Scientist: The target is a thiol-disulfide isomerase from Pseudomonadota.

Target sequence: MPEVSATRLRRQALKRLAVWAGAASLLPAAQAASFDLTRWPPSLAVPPLQAMDLQGKVWKLADLRGRAVLLNFWASWCEPCRAEMPTLQQLAEIYGPEKLVVLAINFREGPRRINQYVQATGMNLPVLLDPSGDIAKQWGANVFPTTILIDAEGRPRQRVRGEVDWTGREAAALVEPLLRR

Starting nanobody: DVQLVESGGGLVQAGGSLRLSCAASGFTFSDYAMYWGRQAPGKGREWVSGITRRGRNLAYASSVKGRFTISRDNAKNTLYLQMNNLKPEDTALYYCVKLKGKAVMIGGGANLPFYWGQGTQVTVSS

Modelled complex:
Amino acid sequence: MPEVSATRLRRQALKRLAVWAGAASLLPAAQAASFDLTRWPPSLAVPPLQAMDLQGKVWKLADLRGRAVLLNFWASWCEPCRAEMPTLQQLAEIYGPEKLVVLAINFREGPRRINQYVQATGMNLPVLLDPSGDIAKQWGANVFPTTILIDAEGRPRQRVRGEVDWTGREAAALVEPLLRR
Amino acid sequence: DVQLVESGGGLVQAGGSLRLSCAASGFTFSDYAMYWGRQAPGKGREWVSGITRRGRNLAYASSVKGRFTISRDNAKNTLYLQMNNLKPEDTALYYCVKLKGKAVMIGGGANLPFYWGQGTQVTVSS
């Protein structure tokens, strides 16, 4: 009597414990974010943006009203910038140019170096030149990558510092609100 | 929790050498660029040196270039600073720095969103 009952109870407990332990151990642990997110201060003036791209076209932020804008500050030697760049290109393709403009603002590199990078990687975003580094300074891009999220009314809303998978759920949560008025 | 624990400081005569270490935990060390900063008595913080996540790019403040060498051991989650030909103006609290995101600094910056340790004191006597 006791021997048979104890054996059945131990097997039943092991099954329940194994199922619970297995299921609990499969839950992902919390991870530190790969990027830091801060709000653009409401009291801070919006800097102007006017810069020439690699093909000689002049871009002005004021001409982009009606579309969300991502200003991505990068350099070709910046490993985390390189890691995220394909996902920025994919993001731009997903939303299309009528909804989203992604401008890759290059920090203090010459056109020859930038062209070598573009050809080696197949990057096809507009690349804006910042040879003095003044644009990065005016926009507070003191770490790279920094991405400034600007809504369709031309108001910067957030600064994203660090590498992002721009095709992931976290990025969708950052970008979708920019498309609303 | 991110933890950065510095060691290897001490008192040394001018011209001497020290090797600082920073033991890192609470994050994937090999995914991040790492930095050394210092703060001299009565002064603001200044950056000293930086190293990319794989150690392929190194940067130094002009005041230490040629005398200090940054390195890392990703298998041991440890950042190092070899300090040679020490001068009295090198006297400072030295601390290691991790940025909050996977990012690199664009030069010196005191108010960046980063983690730092409590530091290790380096004192150089004349």

Every structure and change in binding here is computed, not measured.

What does A103Y do in the binder's CDR3, numbering sequentially along each chain?

Colleague: It is predicted to weaken binding greatly. Ala103 only grazes the target's Pro80, Val143, Phe144, Pro145 and Gly162, and with tyrosine no reliable complex emerges. The ring probably cannot fit among those neighbors.

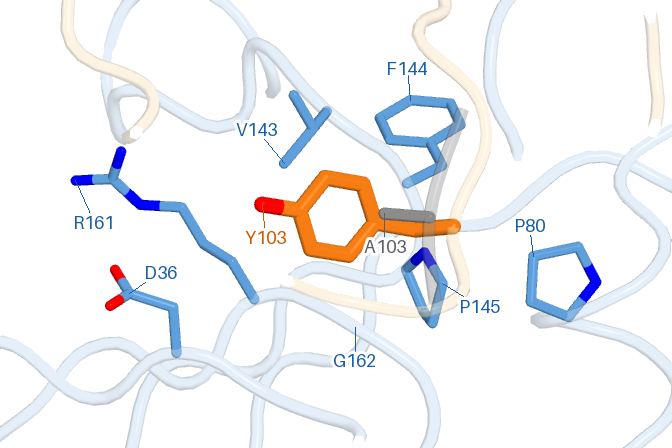
A103Y overlaid on the earlier pose near the target's Pro80, Val143 and Phe144, with the old side chain gray, the new orange and target residues blue. In every panel, a dashed line is a polar contact in that particular model; the description keeps to bonds found in a majority of the models.

Scientist: And I106L, also in CDR3?

Colleague: Predicted binding weakens. Ile106 packs against the target's Trp77, Phe107, Asn142, Val143 and Phe144, and hydrogen-bonds to Asn142 backbone to backbone. Leucine keeps only the three aromatic contacts. Both side chains are hydrophobic, so where they branch seems to matter.

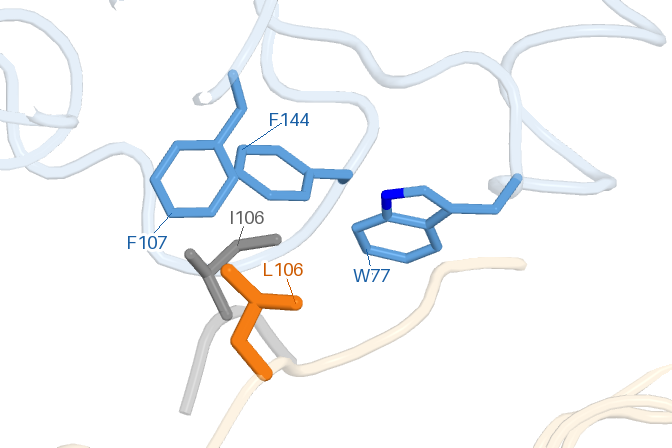
I106L beside the target's Trp77, Phe107 and Phe144.

Scientist: What about K102N, A103F and I106M together?

Colleague: This mutant is predicted to weaken binding sharply, and its placement is uncertain. It replaces Lys102, which packs against and forms backbone hydrogen bonds with the target's Ser34 and Glu163, and alters the hydrophobic residue at 106. Phenylalanine may crowd 103 as tyrosine seems to, but the effects cannot be separated.

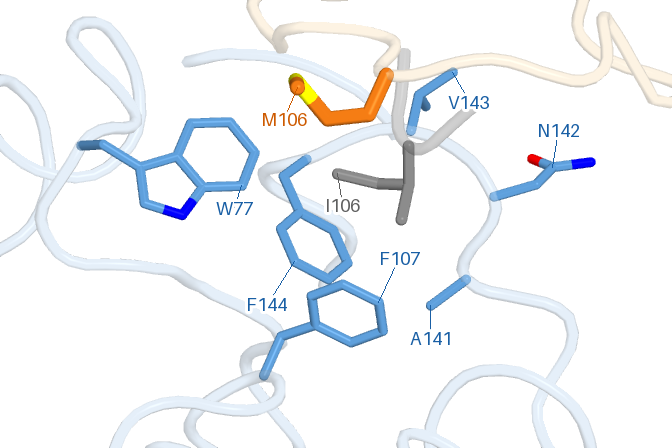
I106M overlaid on the earlier pose near the target's Trp77, Val143 and Phe144.

Scientist: How does A103T fare?

Colleague: It is predicted to weaken binding. Threonine gains packing with the target's Val143 and Arg161, and the binder's Arg54 settles against Glu79. However, the binder's Leu99 loses Val143, and its Pro113 loses Asp36 and Arg161. Even modest bulk here appears to disturb neighboring contacts.

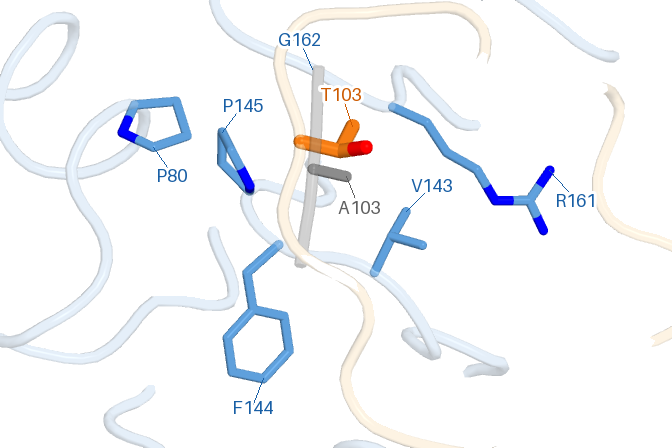
A103T near the target's Val143 and Arg161.

Scientist: What happens with K102S?

Colleague: Binding is predicted to weaken severely, with no dependable pose. Serine could in principle make the same backbone bonds to the target's Ser34 and Glu163, so lysine's side chain probably contributes, through its reach, its charge or both.

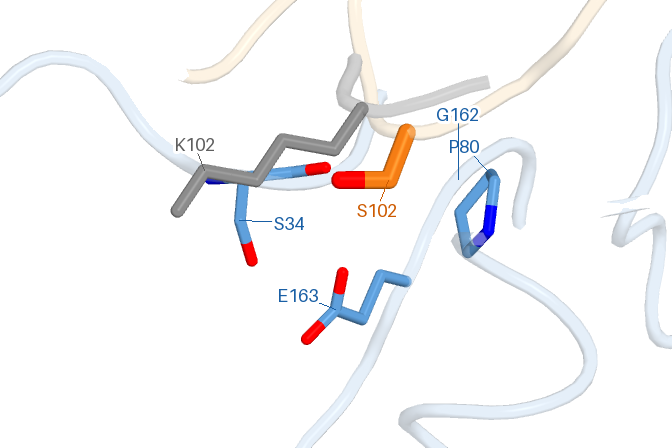
K102S overlaid on the earlier pose near the target's Ser34 and Glu163.

Scientist: Suppose R53S, I106K and L112R are combined.

Colleague: Together they are predicted to weaken binding greatly, and the binder finds no convincing position. Serine cannot make the salt bridge from Arg53, in CDR2, to the target's Glu79. Charges also replace Ile106 and Leu112, which both pack against the target's Asn142 and Val143. Any of these could be costly.

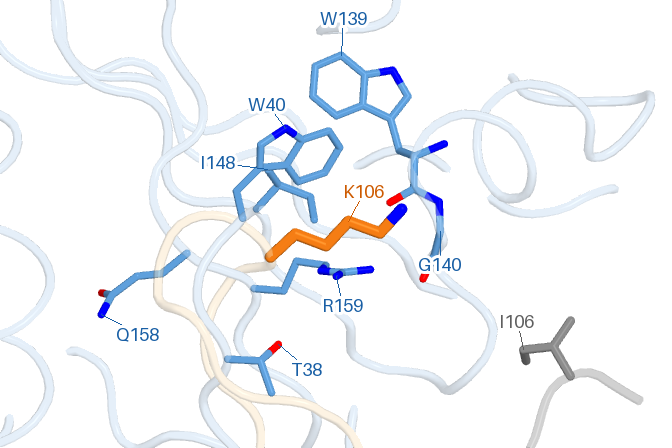
I106K overlaid on the earlier pose, with target residues including Trp40, Trp139 and Ile148.

Scientist: And A103F with V104Y?

Colleague: The pair is predicted to weaken binding heavily, leaving the complex unresolved. The binder's Val104 nestles against the target's Trp77, Cys78, Pro80 and Phe144, with a backbone hydrogen bond to Phe144. Two adjacent rings may overfill this region, though neither can be blamed individually.

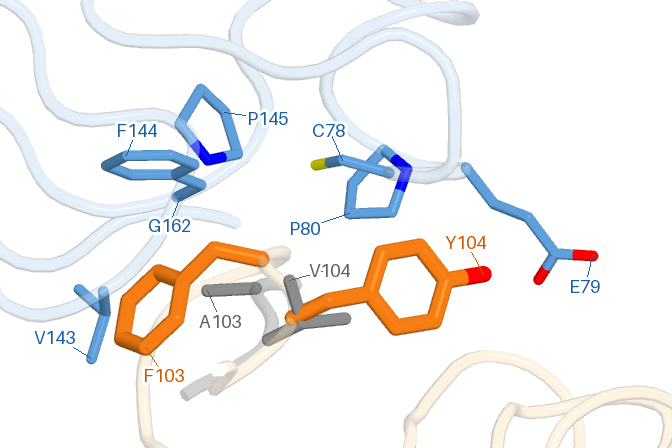
V104Y and A103F overlaid on the earlier pose near the target's Cys78, Pro80 and Phe144.

Scientist: What comes of K102R with I106T?

Colleague: A large weakening of binding is predicted, without a trustworthy pose. Arginine keeps the charge beside the target's Glu163 but has a broader tip. Threonine branches like isoleucine but brings a hydroxyl to a largely hydrophobic patch. Either might contribute.

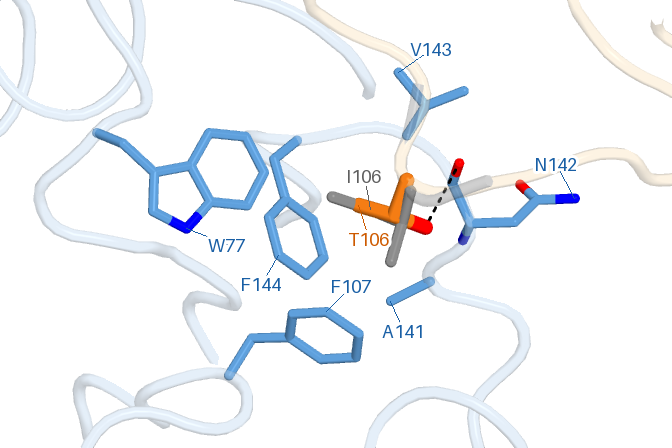
I106T with the target's Trp77, Phe107, Val143 and Phe144.

Scientist: How about R54Y, G101L and V104T?

Colleague: That combination is predicted to weaken binding. Tyr54 packs against the target's Glu79 and Leu101 against Phe35, Asp36 and Arg161, where the old residues made only glancing contact. But Thr104, while keeping Trp77 and its backbone bond, loses packing with Cys78, Pro80 and Phe144. The binder shifts, and its Arg53 loses the salt bridge. These losses may outweigh the gains.

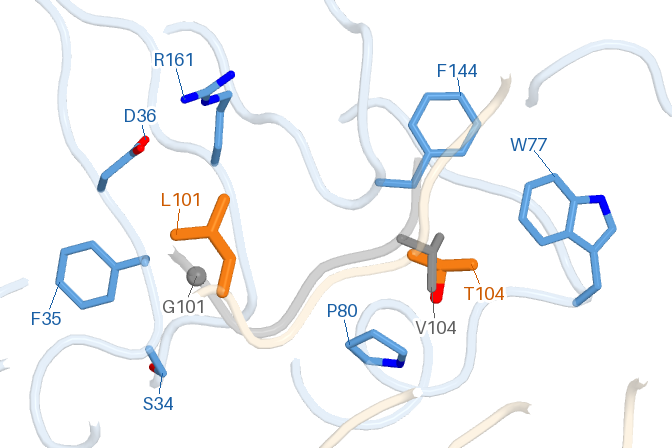
V104T and G101L with the target's Phe35, Asp36, Trp77 and Arg161.

Scientist: What do V104I and G107F do?

Colleague: They are predicted to strengthen binding, making this the best design so far, and both carry forward. The binder's Gly107 has no stable contact, whereas phenylalanine lies against the target's Ala136 and Lys137, in a helix, and Ala141 and Asn142, in a loop. It also adds a backbone hydrogen bond to Asn142. Ile104 keeps Cys78, Pro80 and the bond to Phe144, but loses packing with Trp77 and Phe144. The new ring is a plausible source of the gain, though it is not isolated.

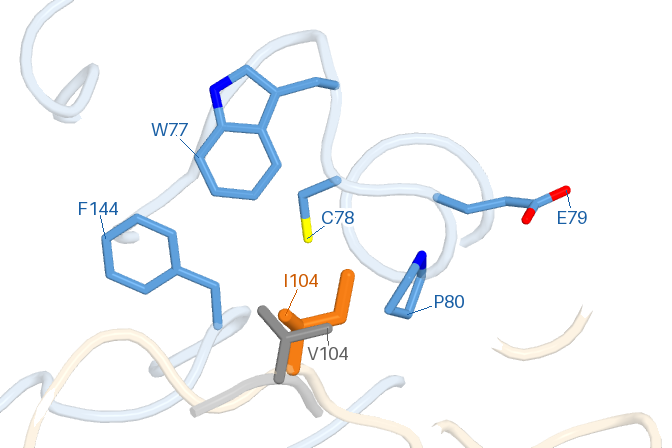
V104I beside the target's Cys78, Pro80 and Phe144.

Scientist: From that design, what about F107P and Y115N?

Colleague: Predicted binding weakens dramatically. Proline, lacking both the ring and a backbone NH, loses all of that position's contacts. The binder's Ile106 also lets go of Trp77 and Val143, and its Pro113 of Asp36. Neither residue at 115 touches the target steadily, so proline is the likelier cause, although an indirect effect remains possible.

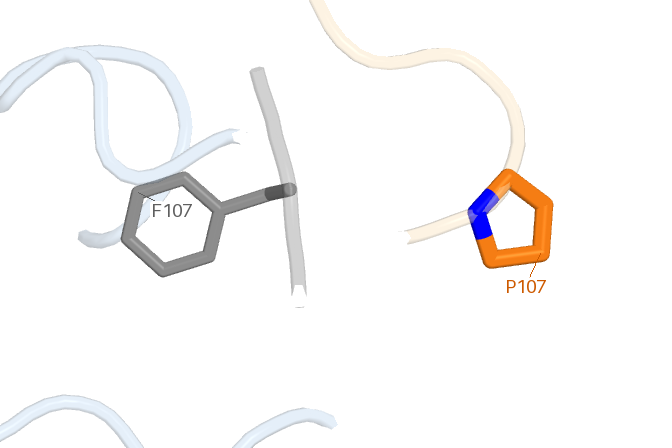
F107P, with no target residue near enough to be drawn.

Scientist: And R54Y, L99R and F107L?

Colleague: This mutant is predicted to weaken binding greatly, with no clear binding mode. In the best design so far, Arg54 forms a salt bridge with the target's Glu79, albeit near the like-charged Arg82, and tyrosine cannot replace that bridge. Arg99 puts a charge where leucine meets the target's Val143, and Leu107 offers less surface than phenylalanine. Their shares are unknown.

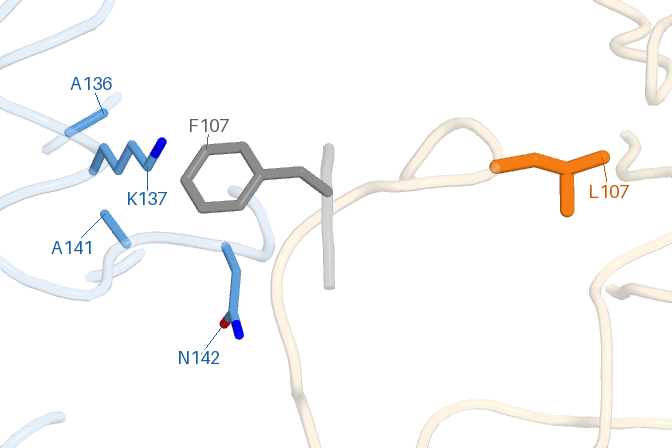
F107L overlaid on the earlier pose near the target's Ala136, Lys137, Ala141 and Asn142.

Scientist: What is the result of R53K with I104E?

Colleague: They are predicted to weaken binding markedly. Lys53 still touches the target's Glu79 but forms no salt bridge. Glu104 keeps Pro80 and the backbone bond to Phe144 but loses Cys78, and the binder's Tyr32 loses a hydrogen bond to Ala33. A carboxylate probably suits this nonpolar spot poorly, especially near Glu79.

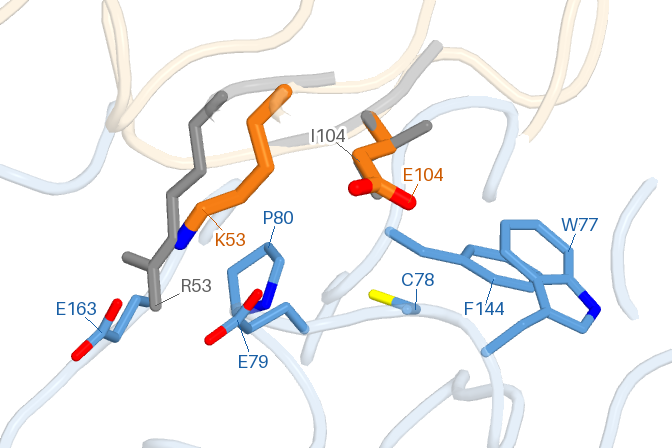
I104E and R53K with the target's Cys78, Glu79, Pro80 and Phe144.

Scientist: What does K102R do alone?

Colleague: It is predicted to weaken binding. Arginine keeps the target's Glu163 but loses both packing and the backbone bond with Ser34. The pose moves: the binder's Asn111 gains a hydrogen bond to Arg161, while its Tyr32 loses Ala33 and its Ala103 loses Val143. Positive charge alone seems insufficient.

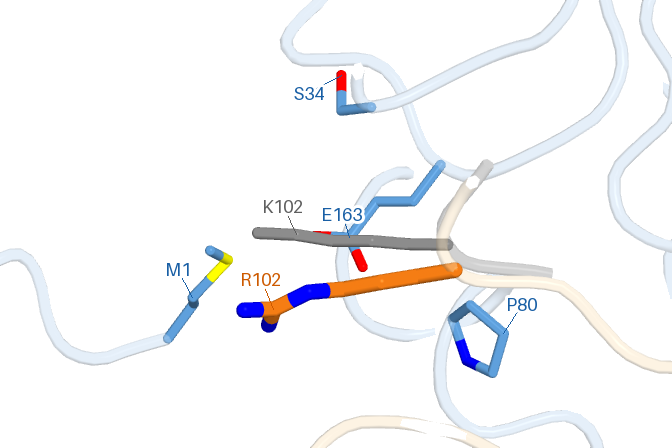
K102R near the target's Ser34 and Glu163.

Scientist: And G101F?

Colleague: That mutation is predicted to strengthen binding and joins the best design so far. Glycine merely skims the target, while phenylalanine packs against Phe35, Asp36, Val143 and Arg161, apparently filling unused space, as leucine partly does. The binder's Arg53 and Arg54 gain hydrogen bonds involving the backbone with Glu79, and its Ile104 picks up Trp77, although Pro113 loses Asp36 and Arg161.

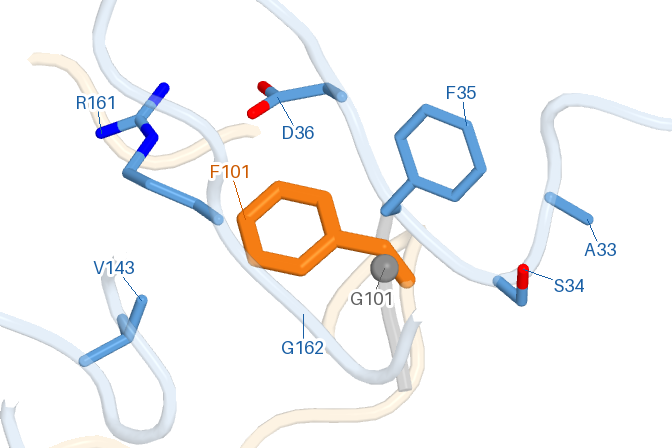
G101F among the target's Phe35, Asp36, Val143 and Arg161.

Scientist: With Phe101 in place, how does K102R fare?

Colleague: Here too it is predicted to weaken binding. Arginine keeps the packing and backbone bonds with the target's Ser34 and Glu163, and even adds a salt bridge to Glu163. The pose shifts, but the contacts do not explain the decline.

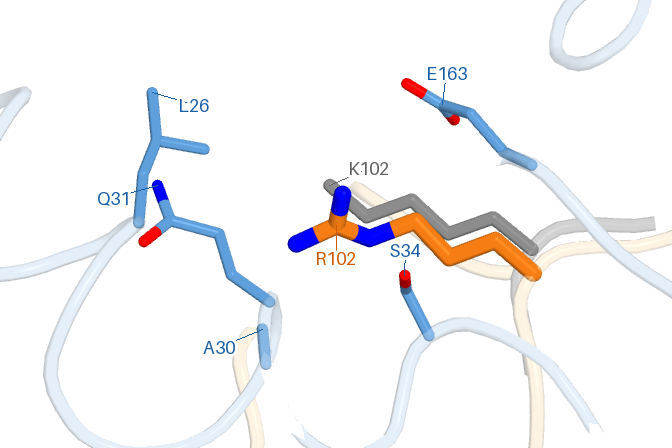
K102R with the target's Gln31, Ser34 and Glu163.

Scientist: What about A59W, I106V and A110D?

Colleague: Binding is predicted to strengthen, and all three are kept. Val106 loses the target's Trp77 but retains Phe107, Asn142, Val143, Phe144 and the backbone bond that leucine loses. Neither alanine nor tryptophan at 59, in CDR2, makes steady contact, and Asp110 gives up alanine's faint touch on Asn142. The binder repositions, but the contacts neither explain the gain nor single out a mutation.

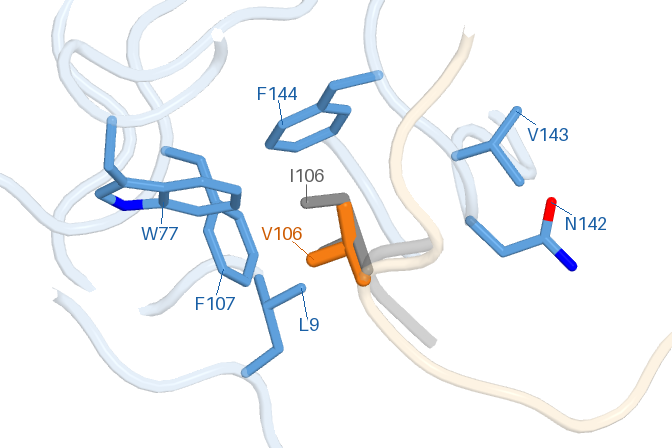
I106V beside the target's Phe107, Asn142, Val143 and Phe144.

Scientist: Which design is best overall?

Colleague: That one, carrying A59W, G101F, V104I, I106V, G107F and A110D. It is predicted to bind far more strongly than the start, with a confidently modelled interface.

Final nanobody: DVQLVESGGGLVQAGGSLRLSCAASGFTFSDYAMYWGRQAPGKGREWVSGITRRGRNLWYASSVKGRFTISRDNAKNTLYLQMNNLKPEDTALYYCVKLKFKAIMVFGGDNLPFYWGQGTQVTVSS

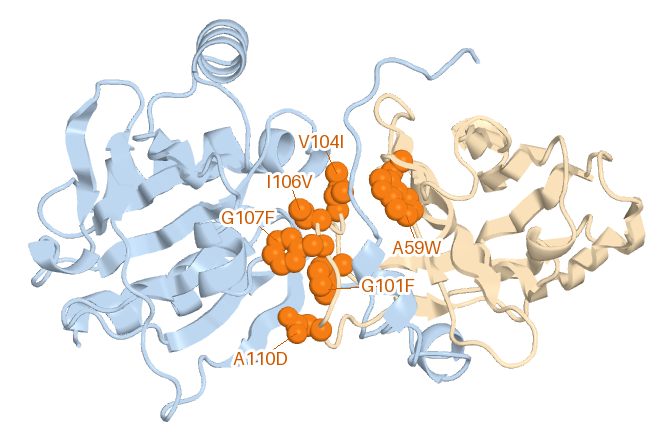
The final complex, with the target pale blue, the binder pale orange and side chains that differ from the start as orange spheres.

Scientist: So what does this target want from a binder?

Colleague: The predictions favor a CDR3 that makes backbone hydrogen bonds to the target's Ser34, Asn142, Phe144 and Glu163, surrounded by nonpolar packing. They favor phenylalanine at binder position 101, against Phe35 and Arg161, and probably at 107, against the helix bearing Ala136 and Lys137. Isoleucine or valine suits 104, by Cys78 and Pro80, and 106, by Val143 and Phe144. Lysine is preferred at 102 and little alanine at 103. Leu112 stays against Val143, and the CDR2 arginines at 53 and 54 stay against Glu79, with Arg53 finally forming its salt bridge to Glu163.

The predictions disfavor extra bulk at 103, serine or arginine at 102, and leucine at 106. Proline at 107 and polar or charged side chains at 104 and 106 also look unfavorable, though those appear only alongside other mutations.